# Fitting a minibinder to the edge of a tetrahydropterin synthase

The target is 6-carboxy-5,6,7,8-tetrahydropterin synthase from Actinomycetota, possibly just one domain of it: MKLTITASIHARWGHRVDNLIHTHAWTVEATLEGPLDSKKVYPADDLEKILTDAVEPWSGHYLTKKDVGIWKGYKPLIWTKEPTVEEITRNLWNHLSKKVPTLIGVSLIESSEFDRCRKVSLTKK

The starting design is a 63-residue minibinder: SSPLEEVMEYLADEFKSKVGDLEITYKERIGDALYVALLLGGEILFIIRIKDGEAIIRIIRLN

Modelled complex:
């Protein structure tokens, strides 16, 4: 039997895209996959902590290419690339895939404005 | 063992618990799929679909 295991966390941080700063409640999902009869190759019990630790440095910050000062109490956190939802998702994938060998997917959900959610997913081929 | 029993044994071991500590709070067969919700210690909810030799599990910690 094959297992597919998903966990998610919620976190809040900002990002500056197109010279506009927004903060969002974000949902970060990670998906693991492997055979049931394998030994404990899944860090399933630790997955939520791994996700929380991955995004913790962004708490209280807005991700940005340019320091434009403190915005509504949020401090700049400088990135070399425009911190679009797609680029943040790629950054999470790169970080998490080094820690979680069974990782097959990462999703970032930009929780929104009233009736809009934006989801970007990266999956292992 | 049934596919559900195998999944429950895995989850109990992974979460350092016993199979008897997993409470089945929902179980329904819809077509070829078995849908199960398991509660561990009032703290962790597992939402499970078993179909075609595959188990899809979502882990939800209740705070």
């Amino acid at each position: 039997m094959k297992l597919t295991i998903t966990a998610s966390i919620h976190a809040r941080w900002g990002h500056r895209v197109d010279n506009l700063i927004h903060t969002h409640a974000w949902t970060v999902e990670a998906t693991l996959e492997g055979p049931l009869d394998s030994k404990k190759v899944y860090p399933a019990d630790d997955l939520e902590k791994i996700l929380t630790d991955a995004v913790e440095p962004w708490s209280g910050h807005y991700l940005t290419k340019k320091d434009v000062g403190i915005w509504k109490g949020y401090k700049p956190l400088i990135w070399t690339k425009e911190p679009t939802v797609e680029e943040i998702t790629r950054n999470l994938w790169n970080h998490l895939s080094k820690k979680v060998p069974t990782l097959i997917g990462v999703s970032l959900i930009e929780s929104s404005e009233f009736d809009r959610c934006r989801k970007v997913s990266l999956t292992k081929k | 063992s049934s596919p559900l029993e195998e999944v429950m044994e895995y989850l109990a071991d992974e979460f350092k618990s016993k199979v008897g500590d997993l409470e089945i709070t929902y179980k329904e067969r819809i077509g070829d799929a078995l849908y199960v919700a398991l509660l561990l210690g009032g703290e962790i909810l597992f939402i499970i679909r078993i179909k075609d030799g595959e188990a899809i599990i979502r882990i939800i910690r209740l705070n």

The site takes in the target's first strand (Lys2 to Ser8) with Met1 just before it, Glu29 on another strand, a loop running from Leu36 through Val41, and a helix bearing Ala44, Asp45 and Glu48. The binder pairs its fourth strand with the target's first, backbone to backbone, and lays its first helix against the loop and helix.

Every structure and outcome here is computed, and none has been checked by experiment. At each step, a script edits the current lead, and the variant is compared with that lead.

## The first helix and the pairing strand

Is the target predicted to be bound less tightly after Glu6Arg + Gly53Asn? No, more tightly. Binder position 6, in the first helix, rests against the target's Leu36 as either Glu or Arg. In the loop before the pairing strand, Asn53 keeps glycine's backbone hydrogen bonding to the target's Lys2 and adds contact with Met1. That contact may help, as may a positive charge near the target's Asp37, but the two effects cannot be separated. Both edits enter the current lead.

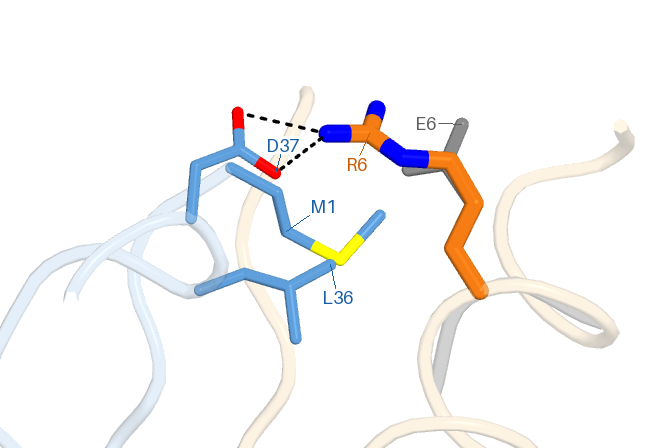
Glu6Arg near the target's Met1, Leu36 and Asp37, with the old side chain gray, the new one orange and target residues blue. Each close-up shows one of several predicted models, with close polar atoms joined by dashes; the text counts only contacts that most of the models share.

Would an Arg6Val variant outcompete the current lead for the target? No, it is predicted to lose. Valine still touches the target's Leu36, while farther along the helix the binder's Glu14 loses its hydrogen bond to the backbone of Asp45. A short, branched side chain may suit this helix less well than arginine does, so Arg6 stays.

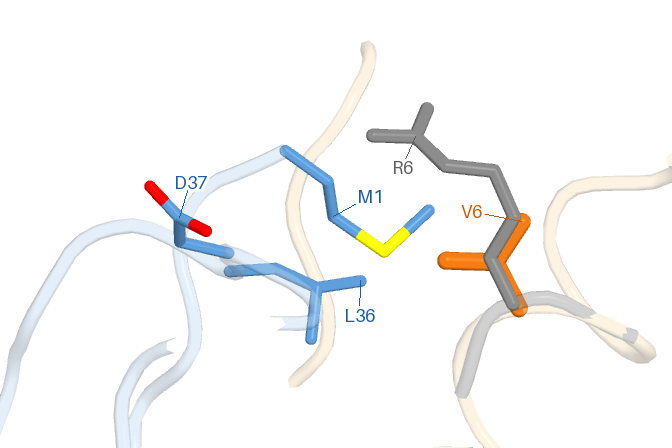
Arg6Val beside the target's Met1, Leu36 and Asp37.

Does Phe15His + Ile57Tyr reduce the binder's predicted affinity? Yes, sharply, and the variant cannot be placed reliably on the target. In the current lead, Phe15 of the first helix covers the target's Ala44 and Asp45. Ile57, on the pairing strand, lies against the target's Ile5 and makes backbone hydrogen bonds with Thr4 and Thr6. Histidine is more polar than phenylalanine and tyrosine is bulkier than isoleucine, so either could be responsible.

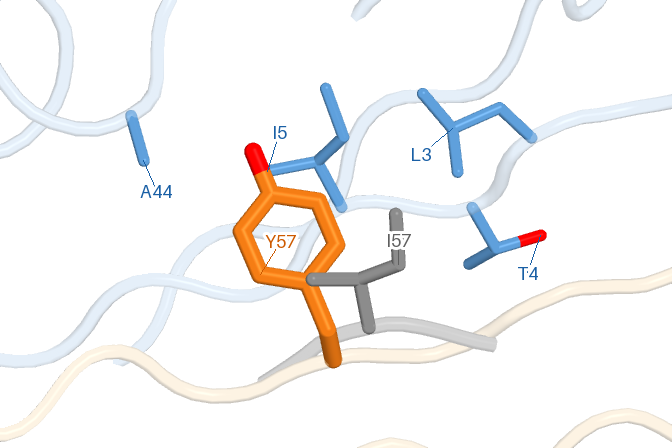
Ile57Tyr with the target's Leu3, Thr4, Ile5 and Ala44.

Does Ala55Glu damage modelled binding? It does, severely, again leaving no dependable placement. The binder's Ala55 joins the strands through backbone hydrogen bonds to the target's Lys2 and Thr4. Glutamate could in principle make the same bonds, which suggests that the trouble is fitting a long, charged side chain into the seam.

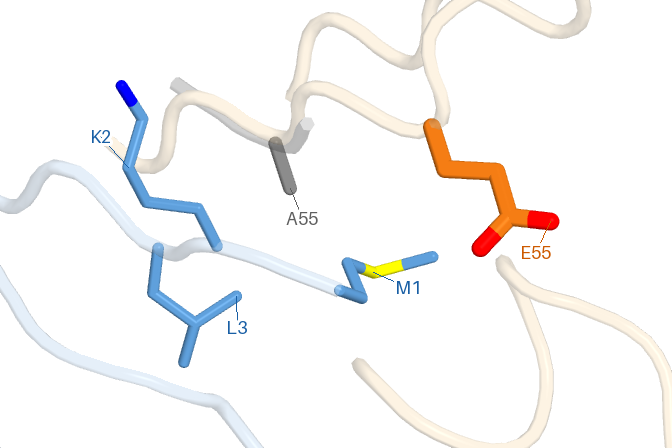
Ala55Glu, laid onto the earlier design's pose, near the target's Met1, Lys2 and Leu3.

## Along the strand and at both ends of the helix

How does Ile56Asp affect the computed thermodynamic favourability of binding? It stays about the same. Side chains alternate faces along a strand, so the binder's Ile56 points opposite to Ala55 and Ile57, and only grazes the target's Thr4. Aspartate forms a hydrogen bond with that threonine, perhaps gaining no more than it gives up in contact with water. The edit is not kept.

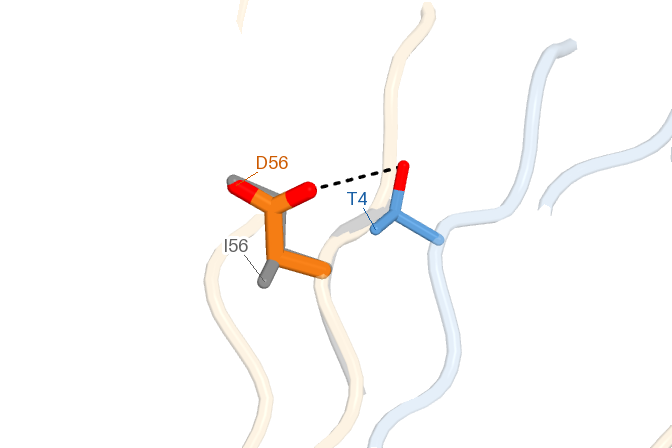
Ile56Asp next to the target's Thr4.

True or false: relative to the current lead, Lys16Arg is expected to favor binding? False; predicted binding is essentially unaffected. Position 16 sits in the loop after the binder's first helix, and neither side chain holds a lasting contact with the target here. The swap also preserves the charge. Lys16 remains.

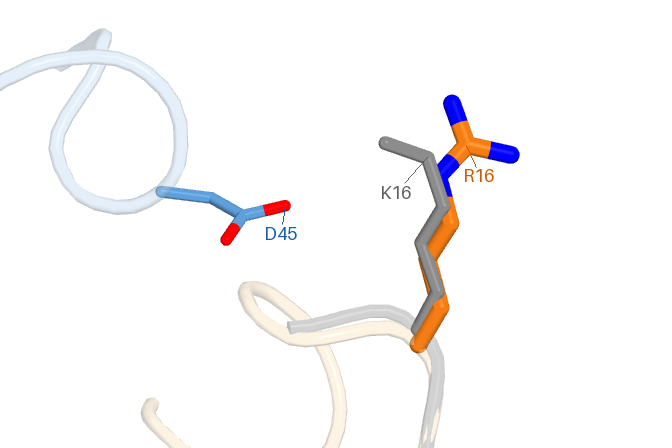
Lys16Arg and the target's Asp45.

Is the target predicted to be held less tightly after Pro3Trp + Phe15Lys? Yes, far less tightly, and the binder shifts position. Pro3, at the start of the binder's helix, had touched the target's Met1. Trp3 instead lies against Asp45 and hydrogen-bonds to its backbone. Lys15 loses phenylalanine's contacts with Ala44 and Asp45, and the binder's Tyr10 leaves the target's Leu3 and Ile5. With both ends of the helix changed, neither edit can be singled out.

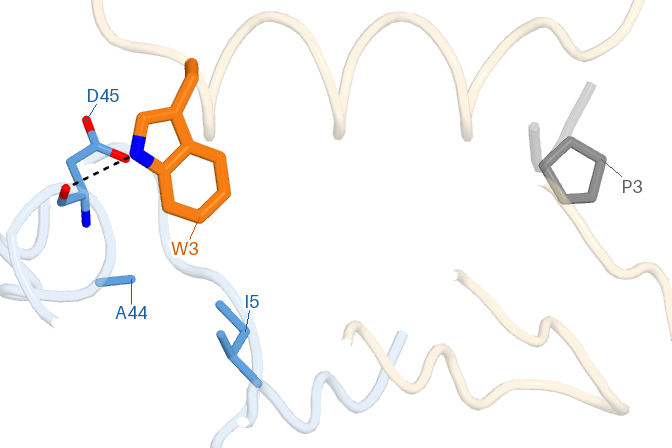
Pro3Trp, with the old binder laid onto the new pose, among the target's Ile5, Ala44 and Asp45.

Would Val7Gln outcompete the current lead? No, it is predicted to lose by a wide margin, with no trustworthy arrangement of the complex. Val7, in the binder's first helix, sits against the target's Met1, near Leu3 and Leu36. These greasy neighbors offer little to a polar amide, which probably makes glutamine costly to bury.

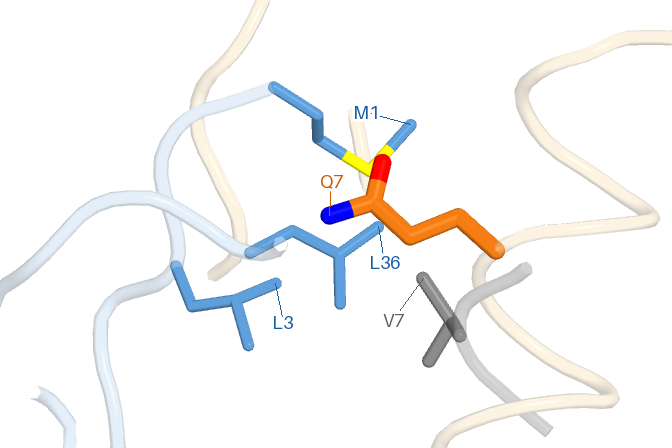
Val7Gln, laid onto the earlier design's pose, with the target's Met1, Leu3 and Leu36.

Does Glu14Ala reduce predicted affinity? No, it raises it. Glu14, late in the binder's helix, touches the target's Ala44 and hydrogen-bonds to the backbone of Ala44 and Asp45, whereas alanine merely brushes Asp45. Those bonds may not repay the cost of holding a negative charge beside an aspartate, and alanine also favors helices. Ala14 joins the current lead.

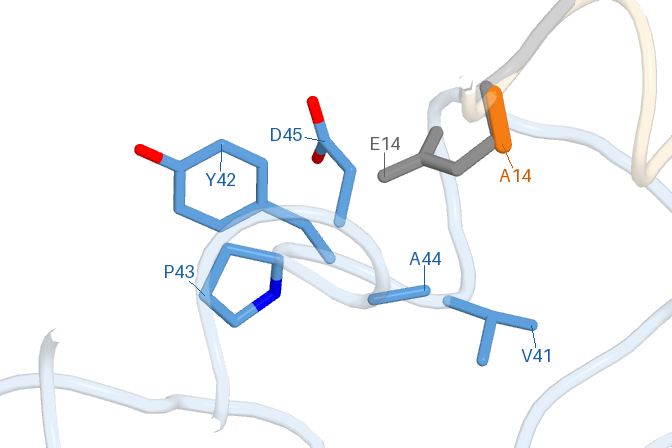
Glu14Ala beside the target's Val41, Tyr42, Pro43, Ala44 and Asp45.

Does Ile56Ser damage modelled binding? It doesn't; binding improves. Serine, like isoleucine, makes only glancing contact with the target's Thr4, so the contacts do not explain the gain. A small, neutral, polar residue may simply suit this face of the binder's strand better than isoleucine or aspartate. Ser56 is carried forward.

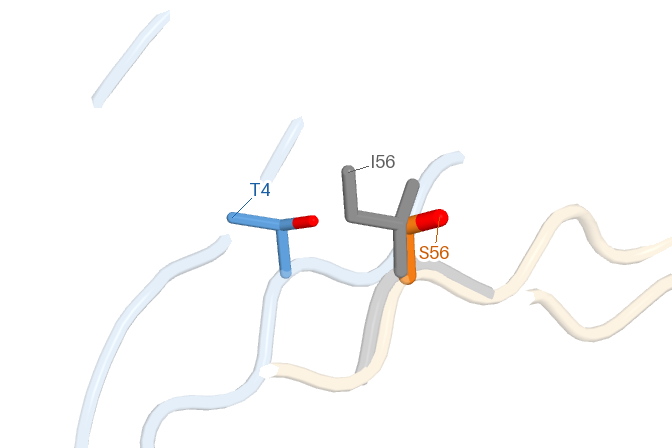
Ile56Ser next to the target's Thr4.

## The strand's ends and middle, and the target's helix

How does Asn53Gly + Ile60Lys affect the computed favourability of binding? It goes down steeply. Glycine keeps the backbone link to the target's Lys2 but gives up the contact with Met1. Position 60, on the pairing strand, has no persistent target contact as Ile or Lys. Elsewhere, the binder's Val7 leaves the target's Leu36, and its Asp13 loses a hydrogen bond to Ser38. This fits a useful role for Asn53, though Lys60 could also be unsettling the binder.

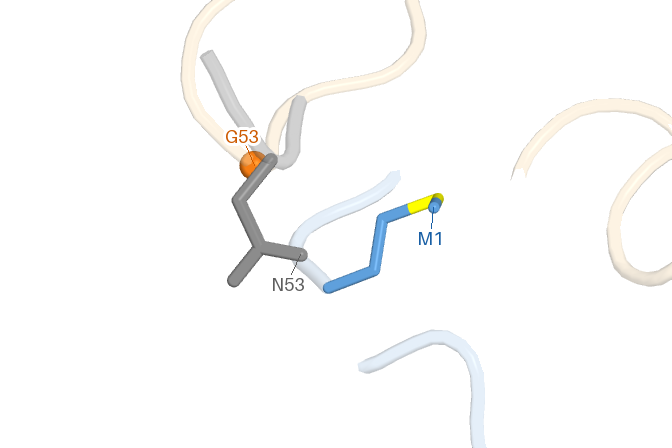
Asn53Gly beside the target's Met1.

True or false: Ile57Val is predicted to favor binding? False; it would disfavor it. Valine preserves the backbone hydrogen bonds to the target's Thr4 and Thr6 but loses isoleucine's side-chain contacts with Leu3 and Ile5. One carbon shorter, it apparently cannot fill this hydrophobic space beside the paired strands.

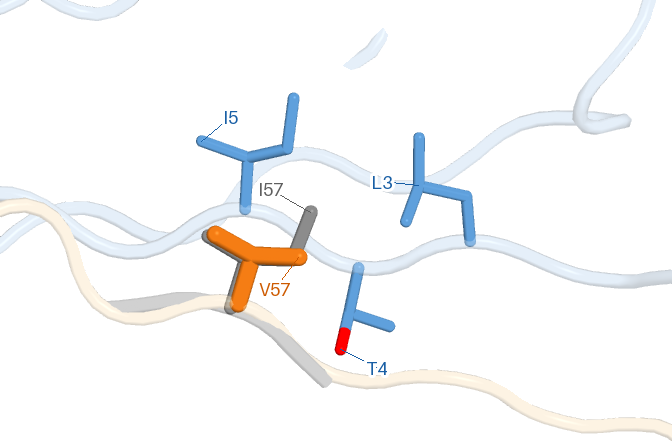
Ile57Val with the target's Leu3, Thr4 and Ile5.

Will the target be bound less tightly in the prediction after Ala14Glu? Yes, less tightly. Restoring glutamate brings back its hydrogen bonds to the backbone of the target's Ala44 and Asp45, while the binder's Val7 comes off Leu36 and its Tyr10 comes off Asp37 and Ser38. The comparison has now favored alanine in both directions, a reminder that added hydrogen bonds need not mean a better design.

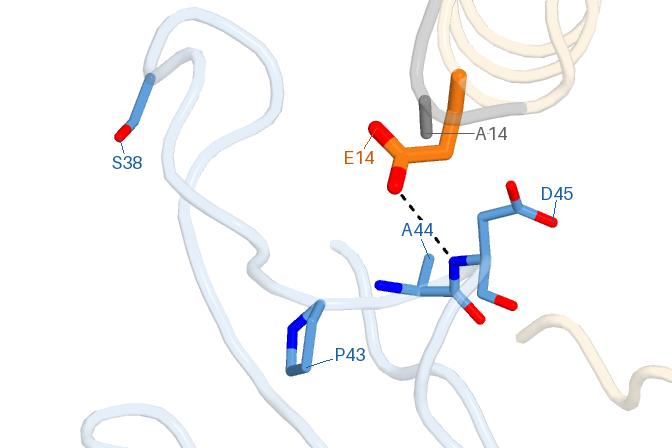
Ala14Glu near the target's Ser38, Pro43, Ala44 and Asp45.

Would an Arg61Ile variant outcompete the current lead? No, it is expected to lose badly. At the far end of the pairing strand, the binder's Arg61 lies along the target's Glu48 and forms a salt bridge with it. Isoleucine hardly reaches that glutamate and has no charge to offer, so the lost pairing is the likely cause.

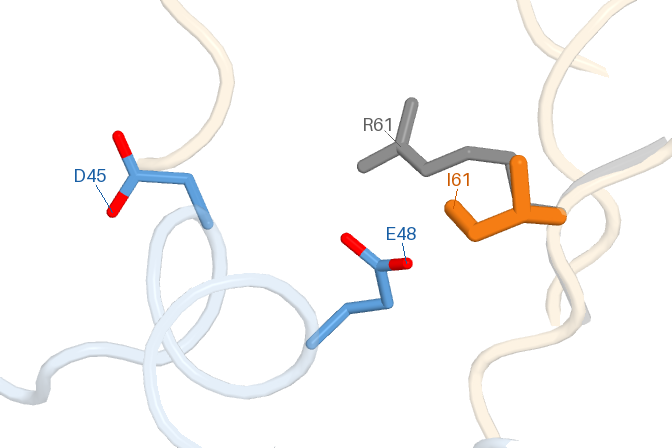
Arg61Ile facing the target's Asp45 and Glu48.

## Facing Asp45, Ser38 and Glu29

Does Phe15Trp reduce predicted affinity? Yes, it does. Tryptophan covers the target's Ala44 and Asp45 just as phenylalanine does, but the binder's Tyr10 loses its hold on the target's Val41, including a hydrogen bond to the backbone. The larger ring may nudge the helix out of its preferred seat.

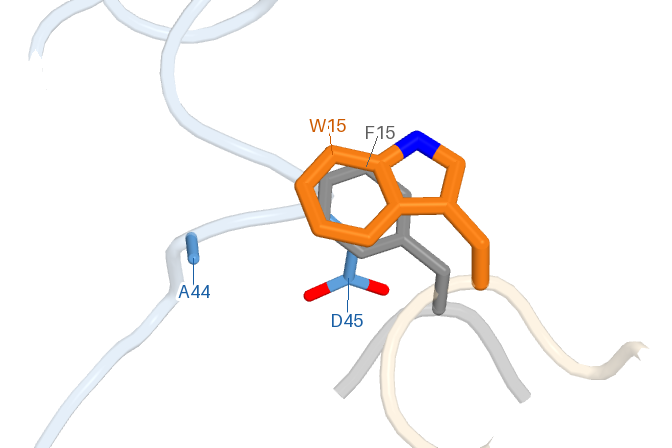
Phe15Trp against the target's Ala44 and Asp45.

Does Asp13Glu damage modelled binding? It doesn't; binding holds about steady. Either acid at this position in the binder's helix touches the target's Ser38 and hydrogen-bonds to it, so the extra length seems to be tolerated. The current lead keeps Asp13.

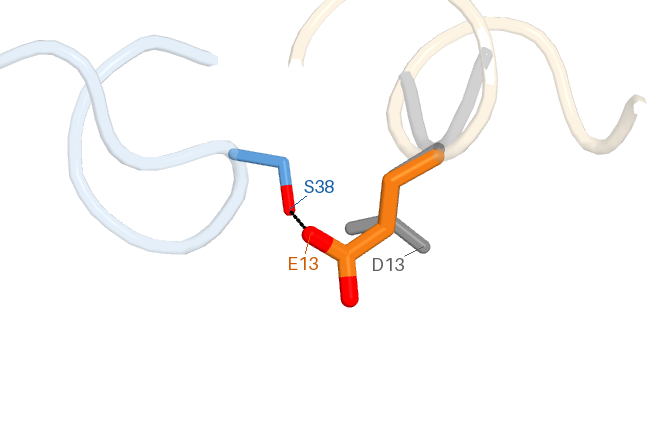
Asp13Glu beside the target's Ser38.

How does Ala14Val + Phe15Tyr affect the computed favourability of binding? It goes down. Val14 reaches the target's Pro43, and Tyr15 keeps the contacts with Ala44 and Asp45, but the binder's Tyr10 again loses its hydrogen bond to the Val41 backbone. Both edits add bulk at the end of the helix, and either might be the cause.

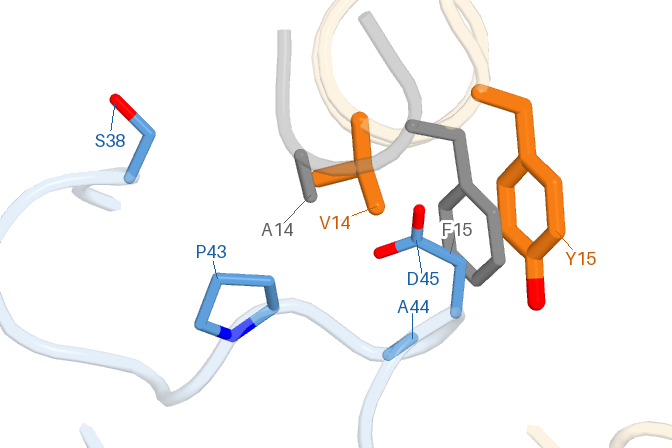
Ala14Val + Phe15Tyr with the target's Ser38, Pro43, Ala44 and Asp45.

True or false: Arg58Thr is expected to favor binding? False; predicted binding weakens. From the pairing strand, the binder's Arg58 reaches across to form a salt bridge with the target's Glu29. Threonine only skims Thr6. Although it is generally comfortable in strands, that evidently does not make up for the missing reach and charge.

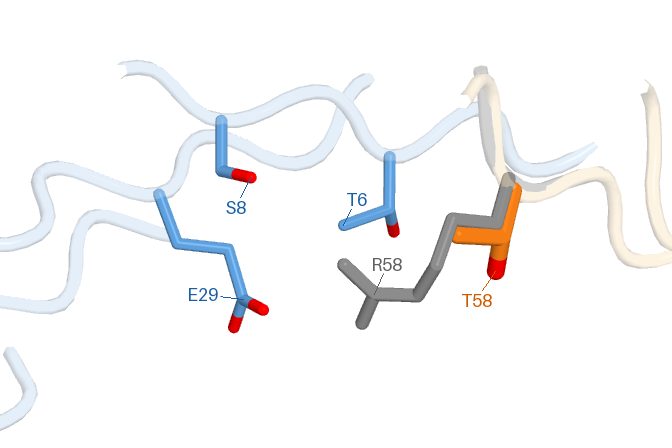
Arg58Thr near the target's Thr6, Ser8 and Glu29.

## The whole interface

The best design carries Glu6Arg + Glu14Ala + Gly53Asn + Ile56Ser: SSPLERVMEYLADAFKSKVGDLEITYKERIGDALYVALLLGGEILFIIRIKDNEASIRIIRLN

It is predicted to bind far better than the starting design, and its interface is modelled with confidence.

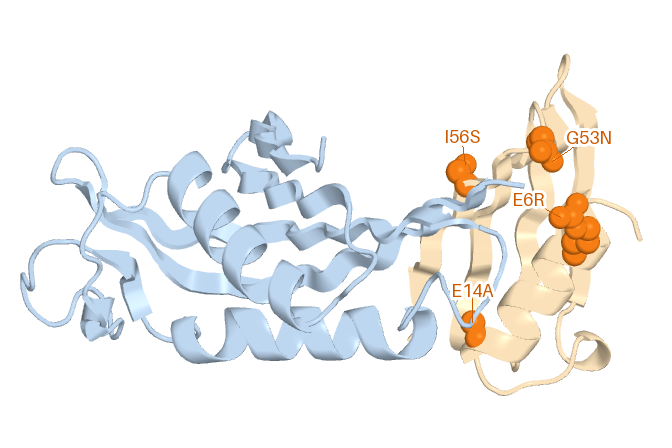
The whole final complex, with the target pale blue, the binder pale orange and side chains that differ from the start as orange spheres.

The predictions favor a binder that pairs with the target's Lys2, Thr4 and Thr6 through the backbone of positions 53, 55, 57 and 59. Along that seam they favor a small Ala55, a full-length Ile57 against Leu3 and Ile5, and a small, neutral Ser56 on the opposite face. Ile59 adds hydrophobic contact with Ile5 and Ala7, though it was never varied. Long, positive side chains suit positions 58 and 61, where they meet the target's Glu29 and Glu48.

In the binder's helix, the predictions favor a hydrophobic Val7 by the target's Leu36, a small Ala14, and phenylalanine at 15 over Ala44 and Asp45. Tyr10, also never varied, spans Leu3 and the loop, and either acid at 13 can meet Ser38. Arg6 and Asn53 are favored as a pair, with Arg6 also preferred over valine.

The things to avoid, on these predictions, are glutamine at 7, glutamate at 14 or 55, tryptophan at 15, a shorter side chain at 57, and trading away the arginines at 58 and 61.